A minibinder against a heptose bisphosphate phosphatase

Our target was D-glycero-alpha-D-manno-heptose-1,7-bisphosphate 7-phosphatase from Alteromonadales: MLNKGLFLDRDGVINVDKGYVGNVADFEFMDGIFQLIKQFTKLGFIPIIITNQSGIGRGFYTEETFLKLCEWMNSRFAEHDIAPIPVYFCPHHPTDARGEYLADCQCRKPQPGLFFKAAKDYRVDLSQSIMIGDSLRDLEAAEAAGIPVRLWVTEIKQNQIASSCTHSYNTLSEIDPMTIHPNGVGKNA

We started from this 65-residue minibinder: MSFFEKVKEYVKEKYKDVEILKIIHMMGIDKIYVVLVTPEAWIIIKFYEEDGNLVGEEKYIPKKQ

Predicted complex (target, then binder):
């Protein structure tokens, strides 16, 4: 049977976005992220990280450094009783990257390529899945992937909800997973 | 068998006699990275396919004493 995915951006969702966070010293977890992941997991969602990491392509840190950071991050998840979370990343940039990373690829959000790959790998039904991101690019990629619930977390007050966004929050702690159901809210339909 | 399933089967067979404390999967669009954490080291393996064949490039990184 297919799984429900909780798709998470890294920067601005898991960790505070400081620009090109590639090492432990700069990695600060967002308030409420551990509890939020646990709440969604209890509801049967499988967390999966989808992240643009052009810092690799720009030479600010290496793939090896990033892989070690992800291992460290998962050790912190384990301390909170969270199973290892797979990470899908795009190291490319179309105009500002080095060597093979200089590419107009299908994996850099807002392109949906990594969502499709993750869904195949982890047998995820994207139509029963949720995306949490801090930028409209995240939500646009999730919309293109067919994810119906697209949560935008931003401290900047918004008077209008962009078409790619289905819910808007100032902080992670405002998200109540019990009130958010992809297509399942209308199960009586 | 999918690319990911081939990688999991390969790792399972090759490291069946190694104590593995943690396995982390990280993915690019056409690559799979496996980080195996053992008591002595990180083993980082970069997998890709060439003409449908699985290719793995391994790096052994000892833990500091």
């Amino acid at each position: 049977m297919l799984n429900k995915g909780l798709f998470l951006d890294r920067d601005g969702v898991i960790n505070v976005d400081k620009g090109y966070v590639g090492n432990v010293a700069d990695f600060e977890f967002m308030d409420g992220i551990f509890q939020l992941i646990k709440q969604f997991t209890k509801l049967g969602f499988i967390p999966i990280i989808i992240t643009n990491q052009s810092g690799i392509g720009r030479g600010f840190y290496t793939e090896e450094t990033f892989l070690k950071l992800c291992e460290w991050m998962n050790s912190r998840f384990a301390e909170h009783d969270i199973a290892p979370i797979p990470v899908y990343f795009c190291p490319h940039h179309p105009t500002d990257a080095r060597g093979e990373y200089l590419a107009d690829c299908q994996c850099r959000k807002p392109q949906p390529g990594l969502f499709f790959k993750a869904a195949k790998d982890y047998r995820v039904d994207l139509s029963q899945s949720i995306m949490i991101g801090d930028s409209l690019r995240d939500l646009e990629a999730a919309e293109a992937a067919g994810i119906p619930v697209r949560l935008w977390v931003t401290e900047i007050k918004q008077n209008q909800i962009a078409s790619s966004c289905t819910h808007s929050y100032n902080t992670l702690s405002e998200i109540d997973p019990m009130t958010i159901h992809p297509n399942g809210v209308g199960k009586n339909a | 068998m999918s690319f990911f399933e081939k990688v999991k089967e390969y790792v399972k067979e090759k490291y069946k006699d190694v104590e593995i404390l943690k396995i982390i999967h990280m993915m690019g669009i056409d690559k799979i990275y496996v980080v195996l954490v053992t008591p002595e080291a990180w083993i980082i393996i970069k997998f890709y396919e060439e003409d449908g064949n699985l290719v793995g490039e391994e790096k052994y990184i000892p833990k500091k004493q």

The site centred on a target strand, Val87 to Phe89, which paired with the binder's first strand through backbone hydrogen bonds from His25 and Met27. On one side lay a target helix carrying Glu63, Glu64, Leu67, Cys70, Glu71 and Asn74. On the other lay Lys117, Asp121 and Tyr122.

Every structure and outcome here came from computer prediction, with nothing measured at the bench. Each mutant was built on the best design so far, the incumbent, and compared with it.

The first mutant, Gly28Met with Ile29Pro, was likely an improvement. At the end of the binder's first strand, Gly28 had hardly reached the target, whereas methionine lay against the target's Glu63, Phe89 and Pro91. Proline kept the neighbouring loop on target Cys107 but let go of Gly113. Added nonpolar contact and a stiffer loop were both plausible explanations, and the pair was carried forward together.

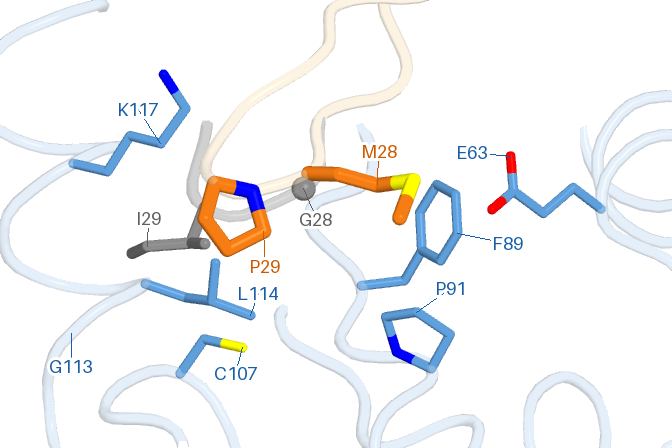
Gly28Met and Ile29Pro near target Phe89, Pro91 and Cys107, with old side chains gray, new ones orange and target residues blue. Each close-up shows one of several predicted models, with close polar atoms joined by dashes; the text counts only contacts that most of the models share.

Met27Tyr yielded a binder predicted to grip the target far less firmly than the incumbent. Tyrosine preserved the strand pairing and the packing on target Tyr88 and Tyr122. It also reached Lys117 and formed a hydrogen bond to Tyr122, while binder His25 lost its own bond to that residue. These contacts did not explain so large a drop.

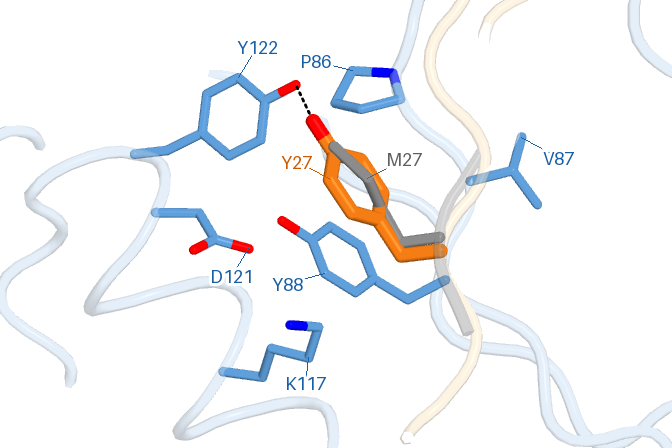
Met27Tyr beside target Tyr88, Lys117 and Tyr122.

With Phe4His, in the binder's first helix, computed binding went sharply down. Both rings rested on target Asp121 and Tyr122. Histidine is smaller and more polar, however, so it may have made a poorer cover for that surface.

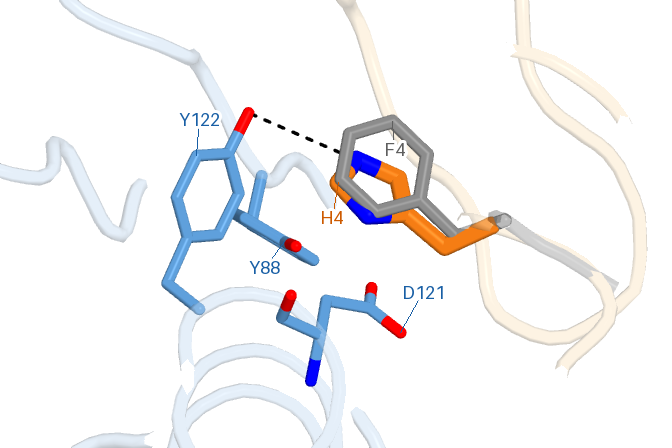
Phe4His with target Tyr88, Asp121 and Tyr122.

With Ile24Tyr, predicted binding came out about equal to the incumbent's. This first-strand position still lay against target Glu71 and Asn74, and the ring extended to Pro84. Meanwhile binder Lys22 lost its contact with Pro84 and its hydrogen bond to Ser75. The gain and losses may have cancelled, and isoleucine stayed.

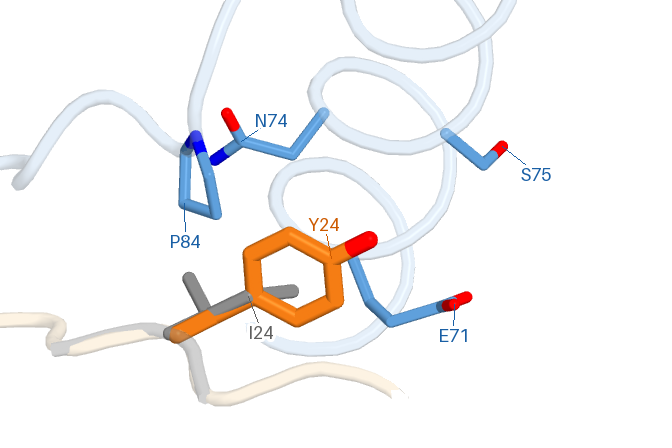
Ile24Tyr among target Glu71, Asn74, Ser75 and Pro84.

Put simply, Phe4Val with Met28Leu made the binder stick far less tightly in the prediction. Phenylalanine had covered target Asp121 and Tyr122, and methionine had reached Glu63, Phe89 and Pro91, but the mutant could not be placed reliably on the target. Losing the ring was a reasonable suspect, given the histidine result, though this pair alone could not establish that.

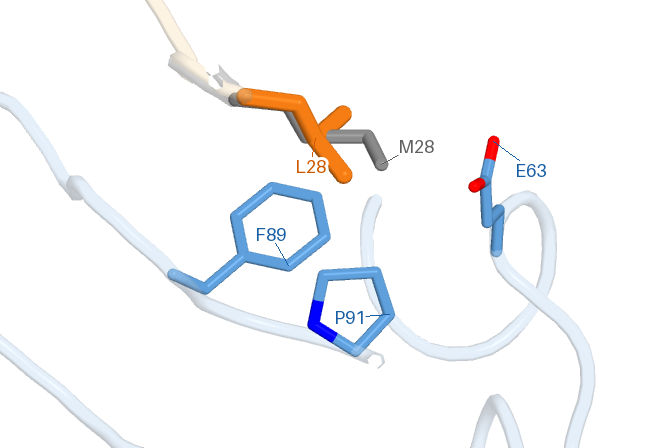
Met28Leu near target Glu63, Phe89 and Pro91.

As for Ser2Asp with Met27Gln, the modelled binding was much looser. Near the binder's amino terminus, serine had only grazed target Lys120. Aspartate pressed against it but also came close to the like-charged Asp121. Glutamine kept the strand pairing, hydrogen-bonded to target Tyr88 and touched Lys117, while giving up the packing on Tyr122. Charge repulsion, lost nonpolar contact or both could have been responsible.

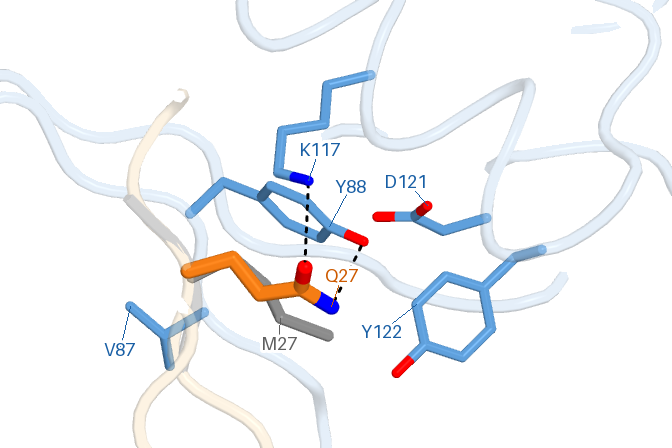
Met27Gln beside target Tyr88, Lys117 and Tyr122.

Ser2Arg with Met26Lys was likely a major setback. No dependable complex emerged, so there were no new contacts to inspect. Binder Met26 had nestled against target Leu67 and Cys70, and burying a charged lysine there would probably be costly. A contribution from the arginine could not be excluded.

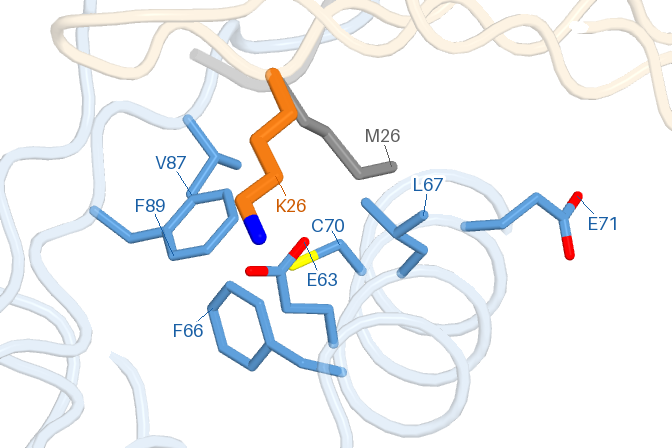
Met26Lys, laid onto the earlier design's pose, near target Leu67, Cys70, Val87 and Phe89.

Lys22Arg yielded a binder expected to grip the target more firmly. Early in the first strand, arginine retained lysine's salt bridge to target Glu71 and its contact with Pro84, and it packed on Ser75 in place of a hydrogen bond. Binder Met26 also gained contact with target Val87. The broad, flat tip of arginine may have fitted this surface better while supplying the same charge. This mutant became the incumbent.

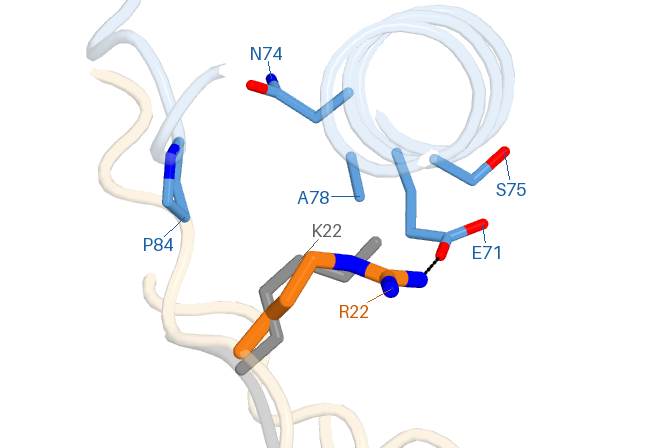
Lys22Arg with target Glu71, Ser75, Ala78 and Pro84.

For Ile24Glu with Met27Tyr, predicted binding was down. Glutamate kept isoleucine's contacts and added target Pro84, but it placed a negative charge beside Glu71, and binder Val37 lost touch with that residue. Tyrosine again hydrogen-bonded to target Tyr122, this time also meeting Pro86. Since tyrosine had already fared badly alone, the decline could not be pinned on charge repulsion.

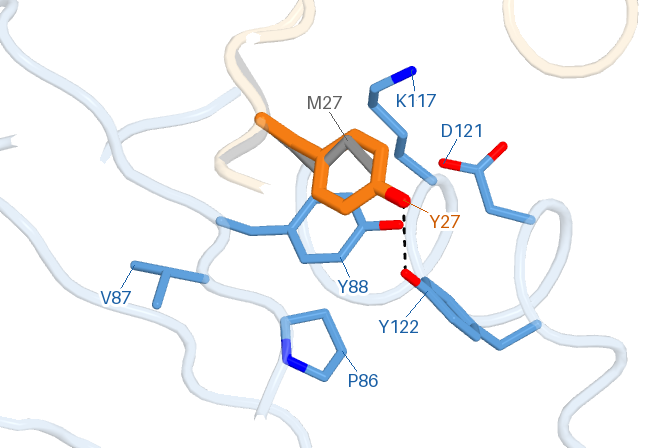
Met27Tyr among target Pro86, Tyr88 and Tyr122.

With Met27Arg and Met28Leu, computed binding came out roughly level with the incumbent's. Arginine kept the strand pairing and the packing on target Tyr88, and it traded Tyr122 for a salt bridge to Asp121, perhaps offset by the nearby positive charge of Lys117. Leucine held on to target Phe89 and Pro91 but no longer reached Glu63. Its being tolerated here pointed toward Phe4Val as the trouble in the earlier pair. Both methionines stayed.

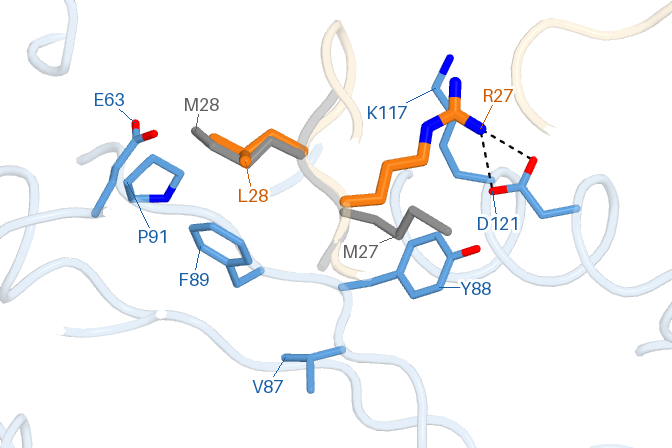
Met27Arg and Met28Leu with target Tyr88, Phe89, Pro91, Lys117 and Asp121.

In short, Phe4Trp with Tyr33Leu was predicted to make the binder stick much less tightly. The mutant had no trustworthy docked position. On the binder's second strand, Tyr33 had hydrogen-bonded to target Glu63 and leaned on Leu67, and leucine cannot supply that bond. Tryptophan might also have been too bulky where phenylalanine met Asp121 and Tyr122, but the two effects could not be separated.

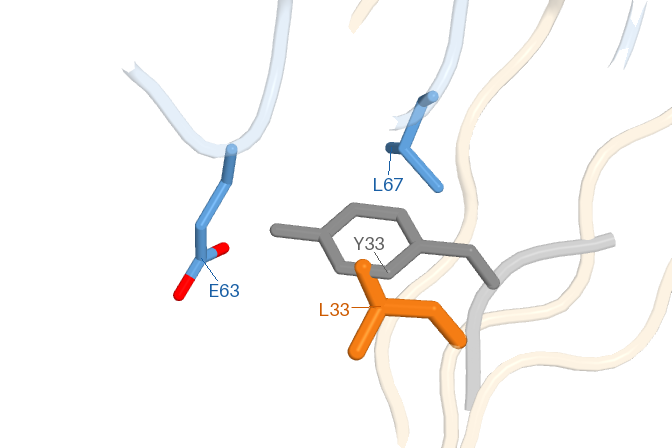
Tyr33Leu near target Glu63 and Leu67.

Turning to Met26Tyr with Lys59Tyr, the model had this mutant binding more loosely. Tyr26 kept the packing on target Leu67, Cys70 and Val87, and it added hydrogen bonds to Asn74 and the backbone of Cys70 and Glu71. Yet binder Ile24, Val37 and Trp42 all lost interactions with Glu71. On the fourth strand, Tyr59 gave up lysine's salt bridge to target Glu64 and found no lasting partner. The new bonds apparently did not make up for these losses.

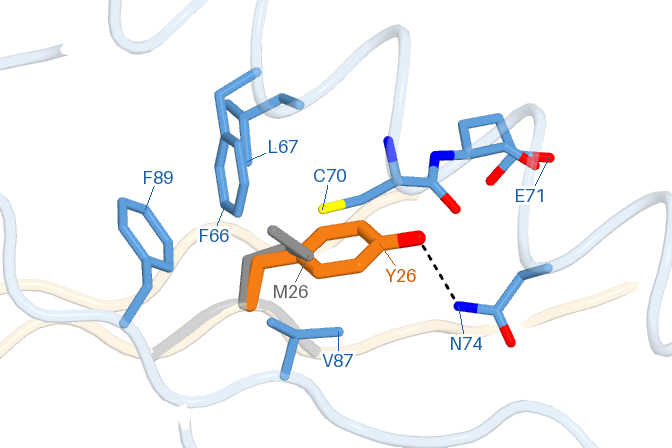
Met26Tyr among target Leu67, Cys70, Glu71 and Asn74.

His25Met with Met26Ile was likely a step forward. Methionine at 25 kept the backbone pairing with target Val87 but dropped histidine's hydrogen bond to Tyr122, so that bond was evidently dispensable. Isoleucine at 26 retained target Leu67, Cys70 and Val87 and added Phe89. Its branched side chain favours strands and may have filled this nonpolar patch more snugly, although neither substitution was tested alone. Both passed into the new incumbent.

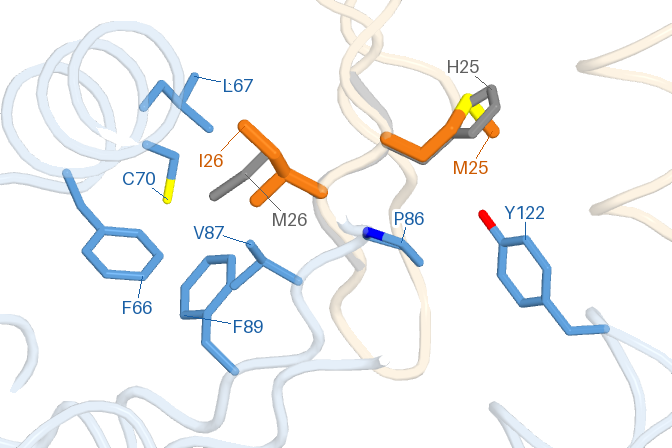
His25Met and Met26Ile with target Leu67, Cys70, Val87, Phe89 and Tyr122.

Glu5Asp yielded a binder predicted to grip just about as firmly as the incumbent. In the first helix, glutamate had only brushed target Asp121, and aspartate only brushed Arg123. So peripheral a position probably had little to contribute either way, and glutamate stayed.

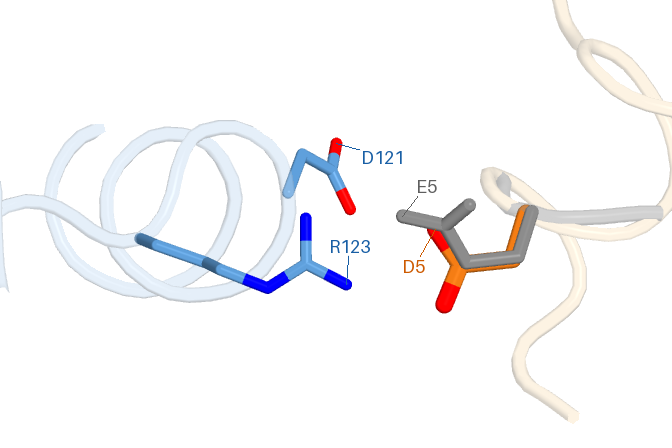
Glu5Asp near target Asp121 and Arg123.

For Phe4Leu with Arg22His, computed binding fell steeply. Leucine still touched target Asp121 and Tyr122, though without an aromatic ring. Histidine, shorter than arginine and mostly uncharged, lost the salt bridge to target Glu71 and the packing on Pro84, and scarcely reached Ser75 and Ala78. Binder Lys31 also lost its salt bridge to target Glu63. Either substitution could have contributed.

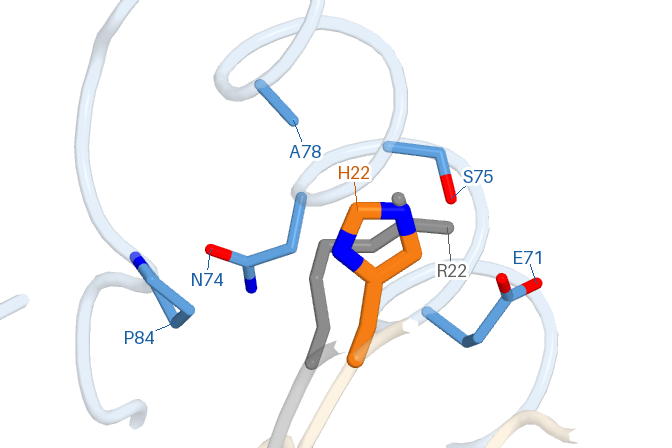
Arg22His with target Glu71, Ser75, Ala78 and Pro84.

The best design overall therefore carried Lys22Arg, His25Met, Met26Ile, Gly28Met and Ile29Pro. Its interface was confidently modelled, and its predicted binding was far better than the starting design's.

Its sequence was: MSFFEKVKEYVKEKYKDVEILRIIMIMMPDKIYVVLVTPEAWIIIKFYEEDGNLVGEEKYIPKKQ

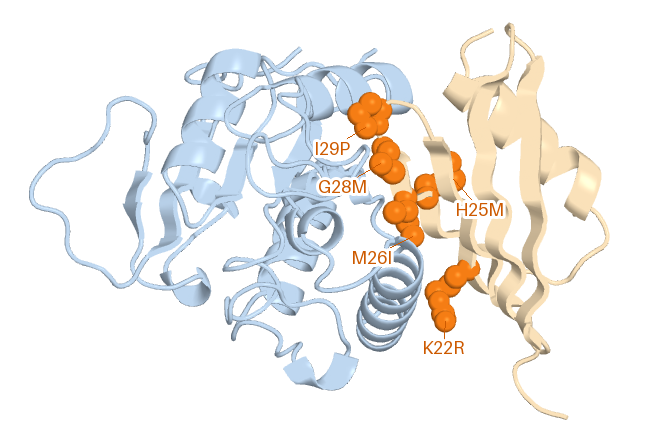
The whole final complex, with the target pale blue, the binder pale orange and side chains that differ from the start as orange spheres.

So what did this target want? The predictions favoured a binder strand paired with target Val87 and Phe89 through positions 25 and 27, and dressed with nonpolar side chains. That meant methionine at 25, isoleucine at 26 against the Leu67 and Cys70 patch, methionine at 27 on Tyr88, and methionine at 28 over Phe89 and Pro91, followed by proline. Arginine at 27 with leucine at 28 was an even trade, as was tyrosine for isoleucine at 24.

Around that core, they favoured partners for the target's acidic helix: binder Arg22 for Glu71 and, less directly tested, Tyr33 and Lys31 for Glu63 and Lys59 for Glu64. On the opposite side they favoured Phe4, since every mutant that replaced it fared much worse.

The clearest things to avoid were histidine at 4 and tyrosine at 27. Mutants with lysine or tyrosine at 26, glutamine at 27, or a new acid beside target Glu71 or Asp121 also lost ground, though each carried a second substitution. Extra hydrogen bonds, by themselves, did not promise better predicted binding.